User: A glutamine on a loop of the target sits amid a nanobody's contacts. The target is phosphatidylglycerophosphatase and protein-tyrosine phosphatase 1 from Rhabditida.

Target: MFSLIAFYPSLGYNILRNYLQSSKWPWYSRVDDIVIQGALPFRSMLDELINTENVGGVVCCTEEFETKAVWSALTRDDWAQHQVAFHEIPMKDFVGSSSRPEIEKAIDFIRIVGKQGKSVYVHCKAGRTRSTTLVVCYLMEKNNWMPNVAFEYLRTKRPHTLLRSTHWRTVNEYRRFLDHERSSKQP

Starting nanobody: QVQLQESGGGLVQSGGSLRLSCAASRNIDDFGSMGWYRQAPGNQRELVASITRDGTTNYVDSVKGRFTISRDIAENTVYLQMNSLNPEDTAVYYCKGLYSGKRTTIAYWGKGTQVTVSS

How do they meet?

Expert: All structures and effects here are computed, not measured. With sequential numbering, that glutamine is Gln83, contacted by the binder's Ser33, Tyr37, Ser50, Lys96 and Leu98. The binder's CDR3 loop pairs backbone to backbone with the target's strand at Phe86 and Glu88, beside a helix bearing Arg76, Asp77, Ala80 and Gln81. Below, edited residues are the binder's, and whatever they touch is the target's.

User: Threonine 52 in CDR2 rests against Gln81, and glycine 101 in CDR3 bonds to Arg76 through its backbone. Is binding lost with threonine 52 to serine and glycine 101 to threonine?

Expert: No, a gain is predicted, and this candidate becomes the parent sequence. Ser52 only grazes Gln81, while Thr101 keeps the backbone bond. The binder's Arg53 gains a possibly helpful salt bridge with Asp77, despite nearing the positive Arg76. Neither edit can be credited alone.

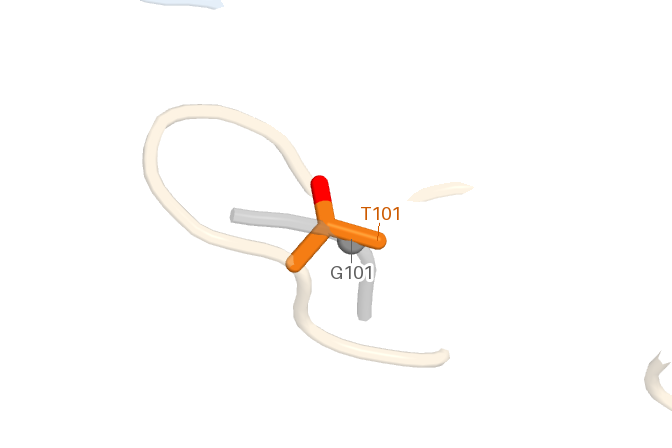
Glycine 101 to threonine, old side chain gray and new orange, with no target residue near enough to appear in blue. Here and below, any dashes link polar atoms that lie close in one sampled model; the description keeps to bonds found in a majority of the models.

User: Leucine 98 in CDR3 nestles against Ala80, Gln83, Val84 and Ala85. Does leucine 98 to methionine improve binding, or is it a liability?

Expert: It's a predicted liability. Methionine touches the same residues, but the binder's Ser33 loses its hydrogen bond to Ala80. A longer, floppier chain may seat the neighbors less well.

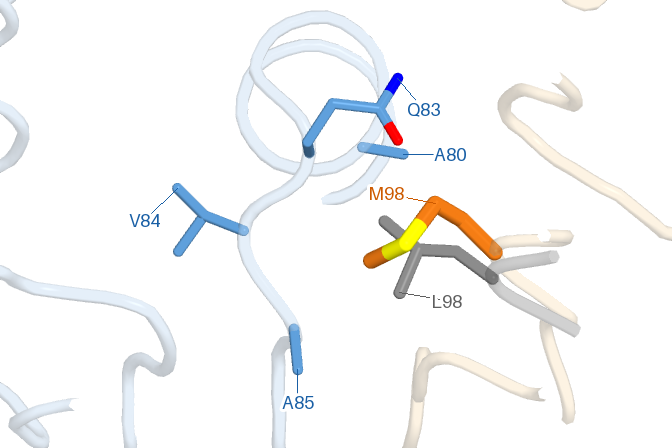
Leucine 98 to methionine, with Ala80, Gln83, Val84 and Ala85.

User: Serine 52 and aspartate 54 both graze Gln81. Does the variant with serine 52 to leucine and aspartate 54 to glutamine lose affinity?

Expert: Yes, modelled affinity falls. Leu52 meets Ala80 and Gln81, and Gln54 brushes Asp77, but the binder's Arg53 loses its salt bridge. The added bulk may displace CDR2.

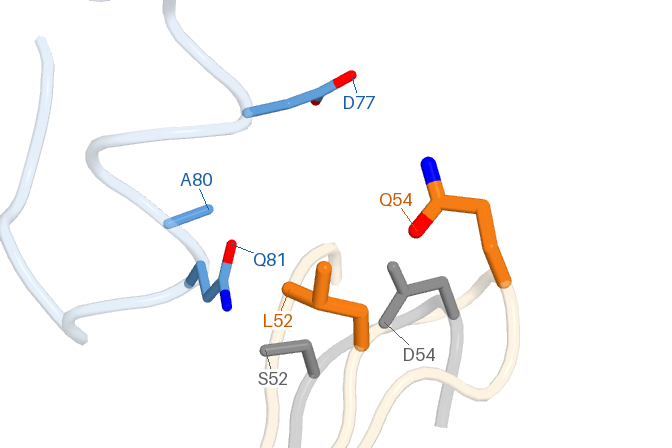
Serine 52 to leucine and aspartate 54 to glutamine, with Asp77, Ala80 and Gln81.

User: Glycine 32 in CDR1 skims Ala80; threonine 105 in CDR3 touches Arg76 and hydrogen-bonds to Phe86. Classify the effect on binding of glycine 32 to arginine with threonine 105 to arginine.

Expert: Greatly decreased, by prediction. Arg32 finds no lasting partner, and Arg105 leaves Arg76 for Ala80. The nanobody moves, and its Ser33 and Tyr37 release their bonds to Gln83. Bulk or positive charge near the target's Arg76 could be responsible.

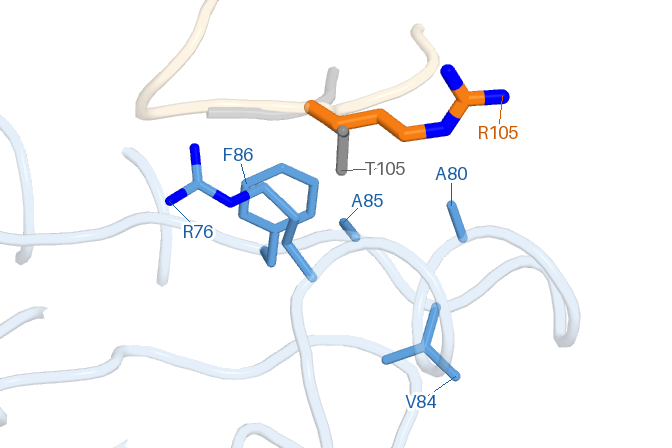
Threonine 105 to arginine, with Arg76, Ala80 and Phe86.

User: Leucine 98 covers Ala80 and Gln83 through Ala85; threonine 104 hydrogen-bonds to His87. Is binding lost with leucine 98 to tryptophan and threonine 104 to leucine?

Expert: Yes, predicted binding declines steeply. Trp98 retains only Gln83 and Val84. Leu104 touches His87 and Phe109 but cannot make the side-chain bond. The binder's Ser33 and Tyr37 lose their Gln83 bonds, perhaps because tryptophan crowds them.

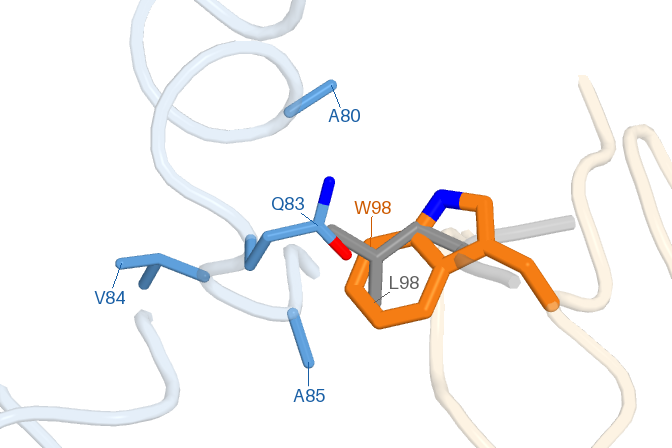
Leucine 98 to tryptophan, with Ala80, Gln83, Val84 and Ala85.

User: Glycine 32 lies by Ala80, and threonine 105 by Arg76 and Phe86. Does glycine 32 to isoleucine with threonine 105 to isoleucine improve binding, or is it a liability?

Expert: It's a large predicted liability. Ile105 keeps the backbone pairing and touches Arg76 and Ala80, whereas Ile32 holds nothing steadily. The binder's Ser33 loses its Ala80 bond and Tyr37 its Gln83 bond. Position 32 may lack room, though the edits aren't separated.

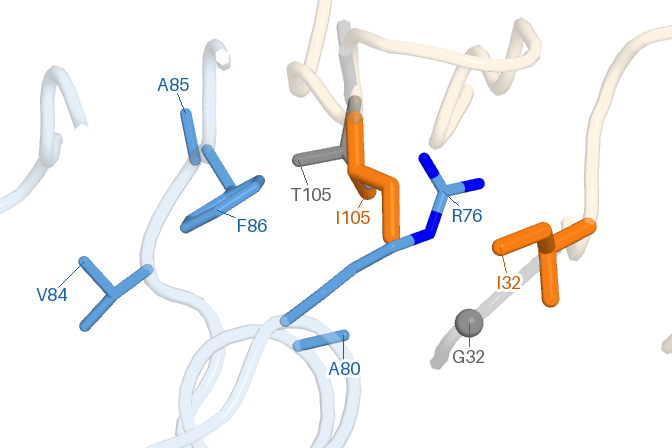
Threonine 105 to isoleucine and glycine 32 to isoleucine, with Arg76, Ala80 and Phe86.

User: Aspartate 54 brushes Gln81, and leucine 98 sits against Ala80 and the Gln83 loop. Does the variant with aspartate 54 to isoleucine and leucine 98 to alanine lose affinity?

Expert: Yes, much of the computed affinity is lost. Neither new residue keeps a stable contact, and the binder repositions, breaking its Ser33 bonds. Alanine is probably too short to fill leucine's place.

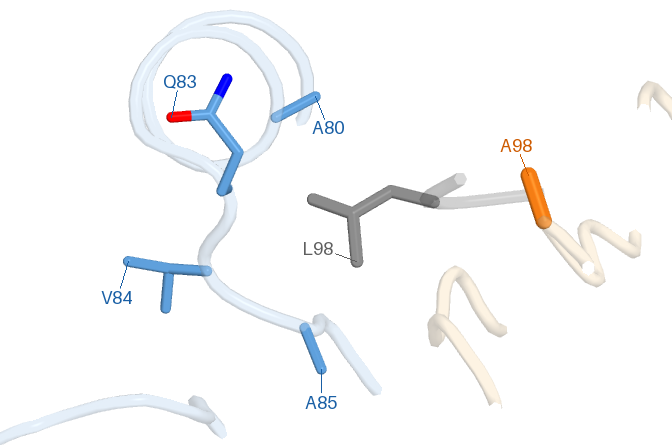
Leucine 98 to alanine, with Ala80, Gln83, Val84 and Ala85.

User: Methionine 34 in CDR1 grazes Gln83; threonine 105 touches Arg76 and bonds to Phe86. Classify the effect of methionine 34 to histidine with threonine 105 to isoleucine.

Expert: Predicted binding is increased, making this the parent sequence. His34 bonds to Gln83 through its backbone. Ile105 keeps the strand pairing and lies against Arg76 and Phe86, and the binder's Ile106 reaches Ile112. Added nonpolar contact plausibly helps, and isoleucine 32 now looks the likelier cause of the earlier drop.

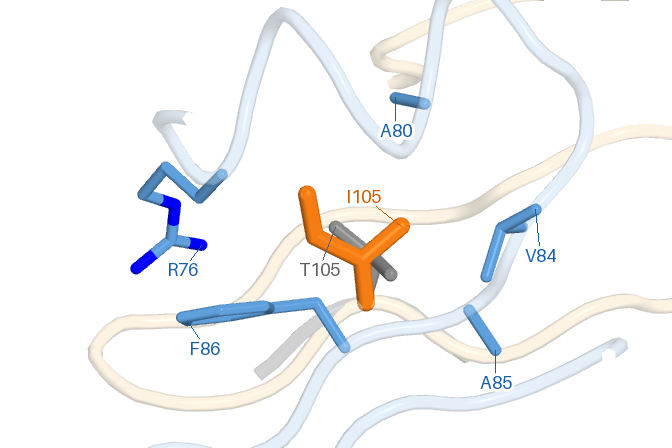
Threonine 105 to isoleucine, with Arg76, Ala80 and Phe86.

User: Glycine 32 still just skims Ala80. Is binding lost with glycine 32 to alanine?

Expert: No, the model shows a gain, and the edit joins the parent sequence. Ala32 lightly touches Asp77 and Ala80, which explains little. A methyl group may steady the loop while fitting where arginine and isoleucine apparently cannot.

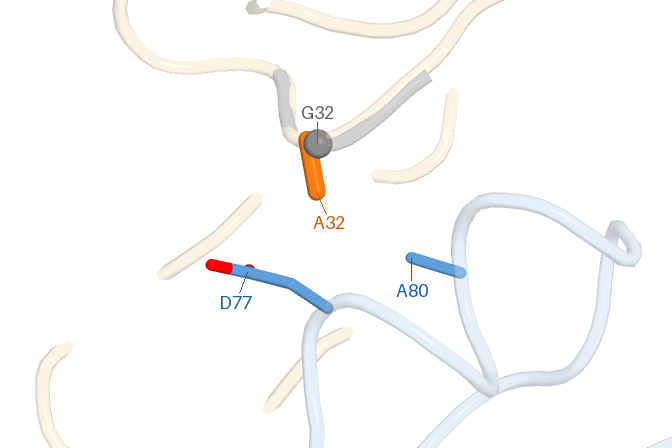
Glycine 32 to alanine, with Asp77 and Ala80.

User: Arginine 103 pairs with Glu88's backbone and touches Pro90; isoleucine 105 meets Arg76 and Phe86. Does arginine 103 to aspartate with isoleucine 105 to tryptophan improve binding, or is it a liability?

Expert: It's an expected liability. The backbone pairings survive, but Asp103 leaves Pro90 and sits against the like-charged Glu88. Trp105 adds Ala80, while the binder's Leu98 loses Ala85. Repulsion, crowding or both may contribute.

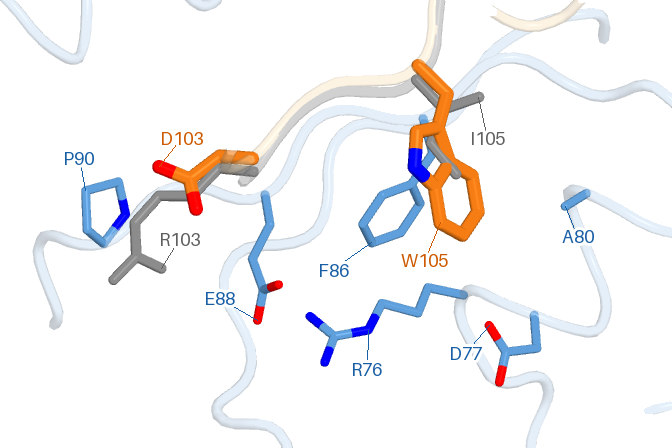
Isoleucine 105 to tryptophan and arginine 103 to aspartate, with Arg76, Ala80, Phe86, Glu88 and Pro90.

User: Serine 33 hydrogen-bonds to Gln83 and to Ala80's backbone. Does the serine 33 to glutamine variant lose affinity?

Expert: Yes, predicted affinity drops sharply. Gln33 has no stable partner, the nanobody settles differently, and its Tyr37 and Leu47 leave Gln83. Glutamine is polar too, but probably too long for bonds made at such close range.

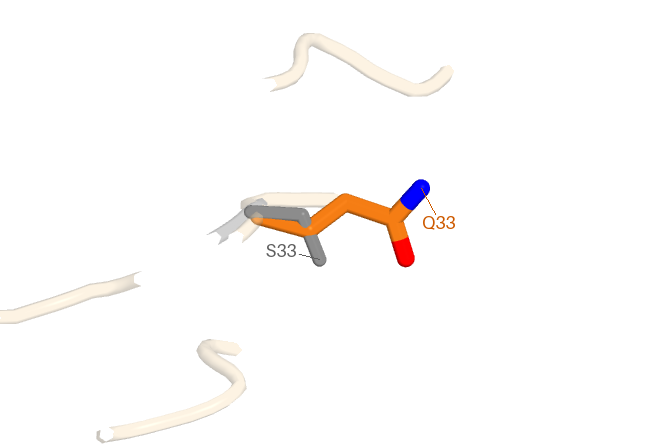
Serine 33 to glutamine, with the old binder laid onto the new pose and no target residue near enough to draw.

User: Serine 50 in CDR2 touches Gln83; threonine 104 bonds to His87 and touches Phe109. Classify the effect of serine 50 to threonine with threonine 104 to glutamate.

Expert: Decreased, in the model. Thr50 keeps Gln83, and Glu104 keeps a His87 bond and adds a backbone bond to Arg76, but leaves Phe109. The binder's Leu47 loses Gln83 and Leu98 loses Ala85, so poorer packing may outweigh the new bond.

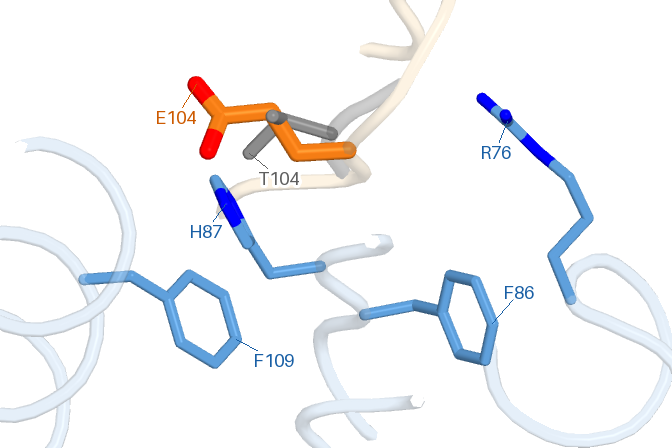
Threonine 104 to glutamate, with Arg76, His87 and Phe109.

User: Glycine 35 grazes Gln83, and isoleucine 105 lies against Arg76 and Phe86. Is binding lost with glycine 35 to serine and isoleucine 105 to tyrosine?

Expert: Yes, a severe decline is predicted. Ser35 makes no lasting contact, and Tyr105 keeps the backbone pairing but leans on Ala80 instead. The binder moves, losing its Ser33 and Tyr37 bonds. Either enlargement could crowd the site.

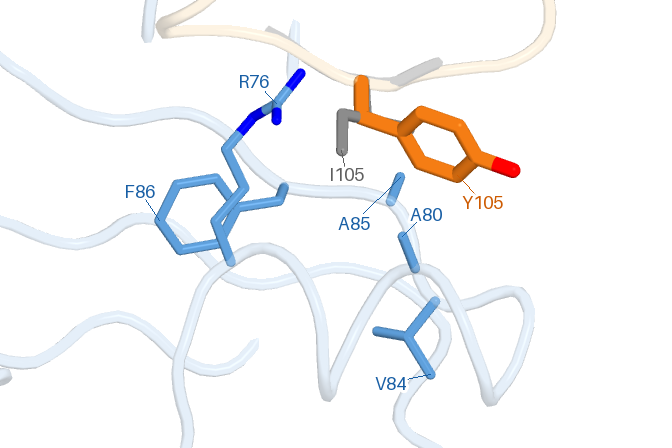
Isoleucine 105 to tyrosine, with Arg76, Ala80 and Phe86.

User: Lysine 96 bonds to Gln83's backbone; arginine 103 meets Glu88 and Pro90. Does lysine 96 to arginine with arginine 103 to glutamate improve binding, or is it a liability?

Expert: The prediction makes it a liability, although Arg96 adds a bond to Gln83's side chain. Glu103 keeps the old contacts and forms a salt bridge with the target's Lys105, but approaches the target's Glu102. As with aspartate, repulsion is a possible cause.

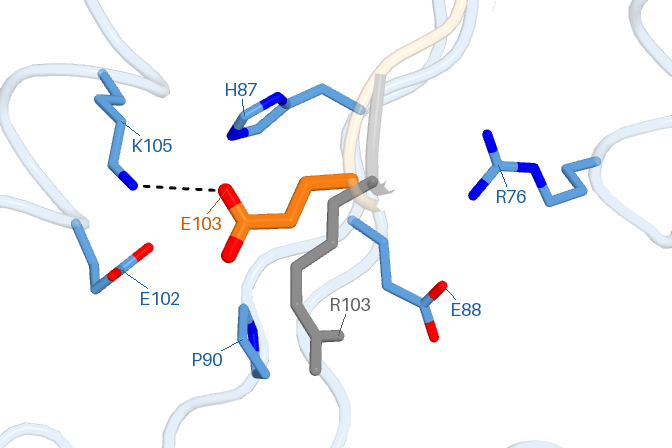
Arginine 103 to glutamate, with the target's Glu88, Pro90, Glu102 and Lys105.

User: Histidine 34 now only brushes Gln83, and serine 100 in CDR3 hydrogen-bonds to Arg76. Does the variant with histidine 34 to lysine and serine 100 to leucine lose affinity?

Expert: Yes, a large loss is predicted. No reliable arrangement of the complex emerges, so contacts cannot explain it or assign blame.

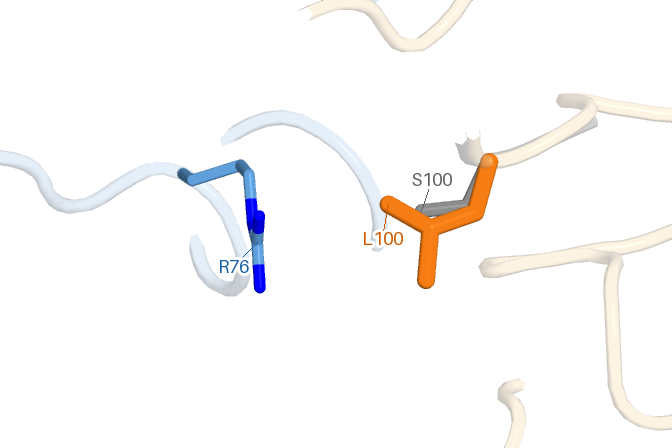
Serine 100 to leucine, with Arg76.

User: Serine 52 skims Gln81; leucine 98 contacts Ala80 and Gln83 through Ala85. Classify the effect of serine 52 to tyrosine with leucine 98 to isoleucine.

Expert: Strongly decreased, as computed. Neither newcomer holds the target, and the displaced binder loses its Ser33 and Tyr37 bonds. Tyrosine may be too large, or isoleucine may branch too near the backbone to mimic leucine.

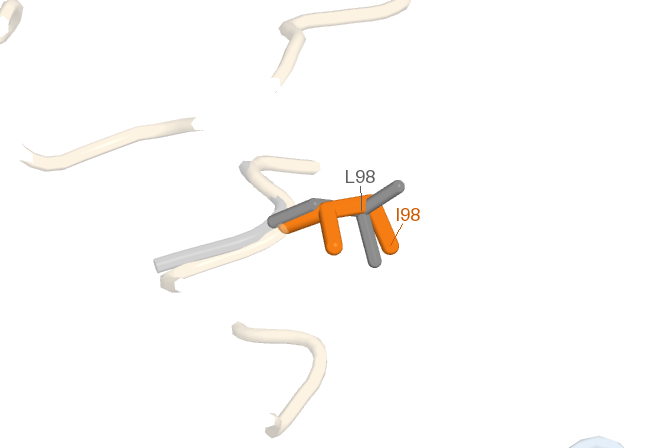
Leucine 98 to isoleucine, with the old binder laid onto the new pose and no target residue near enough to draw.

User: Serine 100 bonds to Arg76; arginine 103 pairs with Glu88 and touches Pro90. Is binding lost with serine 100 to alanine and arginine 103 to tyrosine?

Expert: No, predicted binding is about preserved, and the parent sequence stays. Ala100 merely brushes Arg76, while Tyr103 keeps arginine's contacts. The serine's bond and the arginine's charge both seem dispensable, unless the edits offset each other.

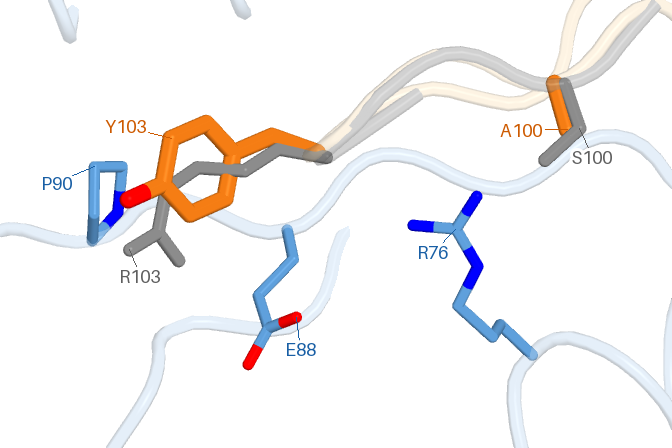
Arginine 103 to tyrosine and serine 100 to alanine, with Arg76, Glu88 and Pro90.

User: Serine 33 bonds to Ala80 and Gln83; arginine 103 meets Glu88 and Pro90. Does serine 33 to phenylalanine with arginine 103 to glutamine improve binding, or is it a liability?

Expert: It's a major predicted liability. Gln103 keeps the pairing and adds bonds to the target's Glu102 and Lys105, but Phe33 finds no hold. The binder's Tyr37 and Leu47 leave Gln83, as they do with glutamine 33, which points to position 33.

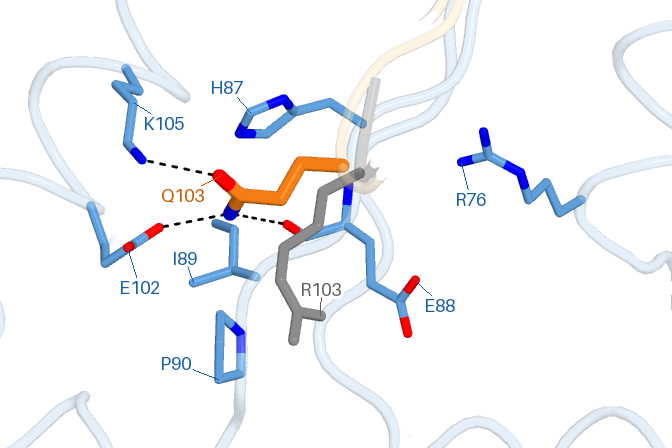
Arginine 103 to glutamine, with the target's His87, Glu88, Glu102 and Lys105.

User: Which candidate is best overall?

Expert: The one carrying glycine 32 to alanine, methionine 34 to histidine, threonine 52 to serine, glycine 101 to threonine and threonine 105 to isoleucine. Its predicted binding is far better than the start's, and its modelled interface is confident.

Its sequence: QVQLQESGGGLVQSGGSLRLSCAASRNIDDFASHGWYRQAPGNQRELVASISRDGTTNYVDSVKGRFTISRDIAENTVYLQMNSLNPEDTAVYYCKGLYSTKRTIIAYWGKGTQVTVSS

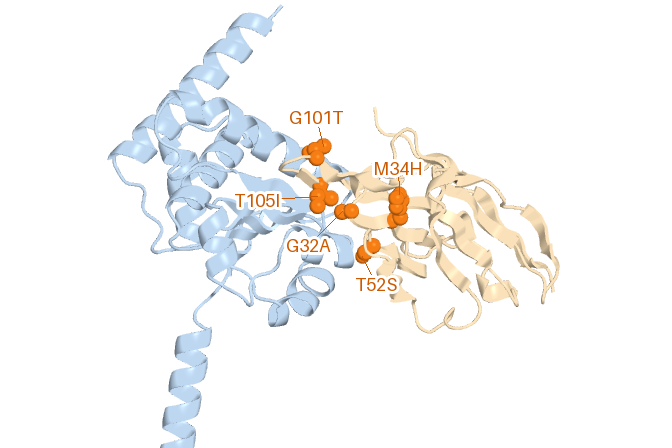
The whole final complex, target pale blue and binder pale orange, with side chains that differ from the start as orange spheres.

User: What does this target want from a binder?

Expert: The predictions favor a close fit around the target's Gln83: on the binder, a small hydroxyl at 33, Tyr37 and Lys96 as further hydrogen-bond partners, Leu47 and Ser50 alongside, and leucine's particular shape at 98. Large losses repeatedly coincide with disruption of this cluster.

They also favor CDR3 pairing with the target's Phe86 and Glu88. There the binder does best with threonine at 104 bonding to His87, a medium nonpolar side chain at 105, and Ile106 against Phe109 and Ile112. Binder position 103 appears to accept arginine or tyrosine beside Pro90.

They disfavor replacing the binder's Ser33 or Leu98. On the weaker evidence of paired edits, they also disfavor bulk at 32 or 52, aromatics or arginine at 105, and acids at 103.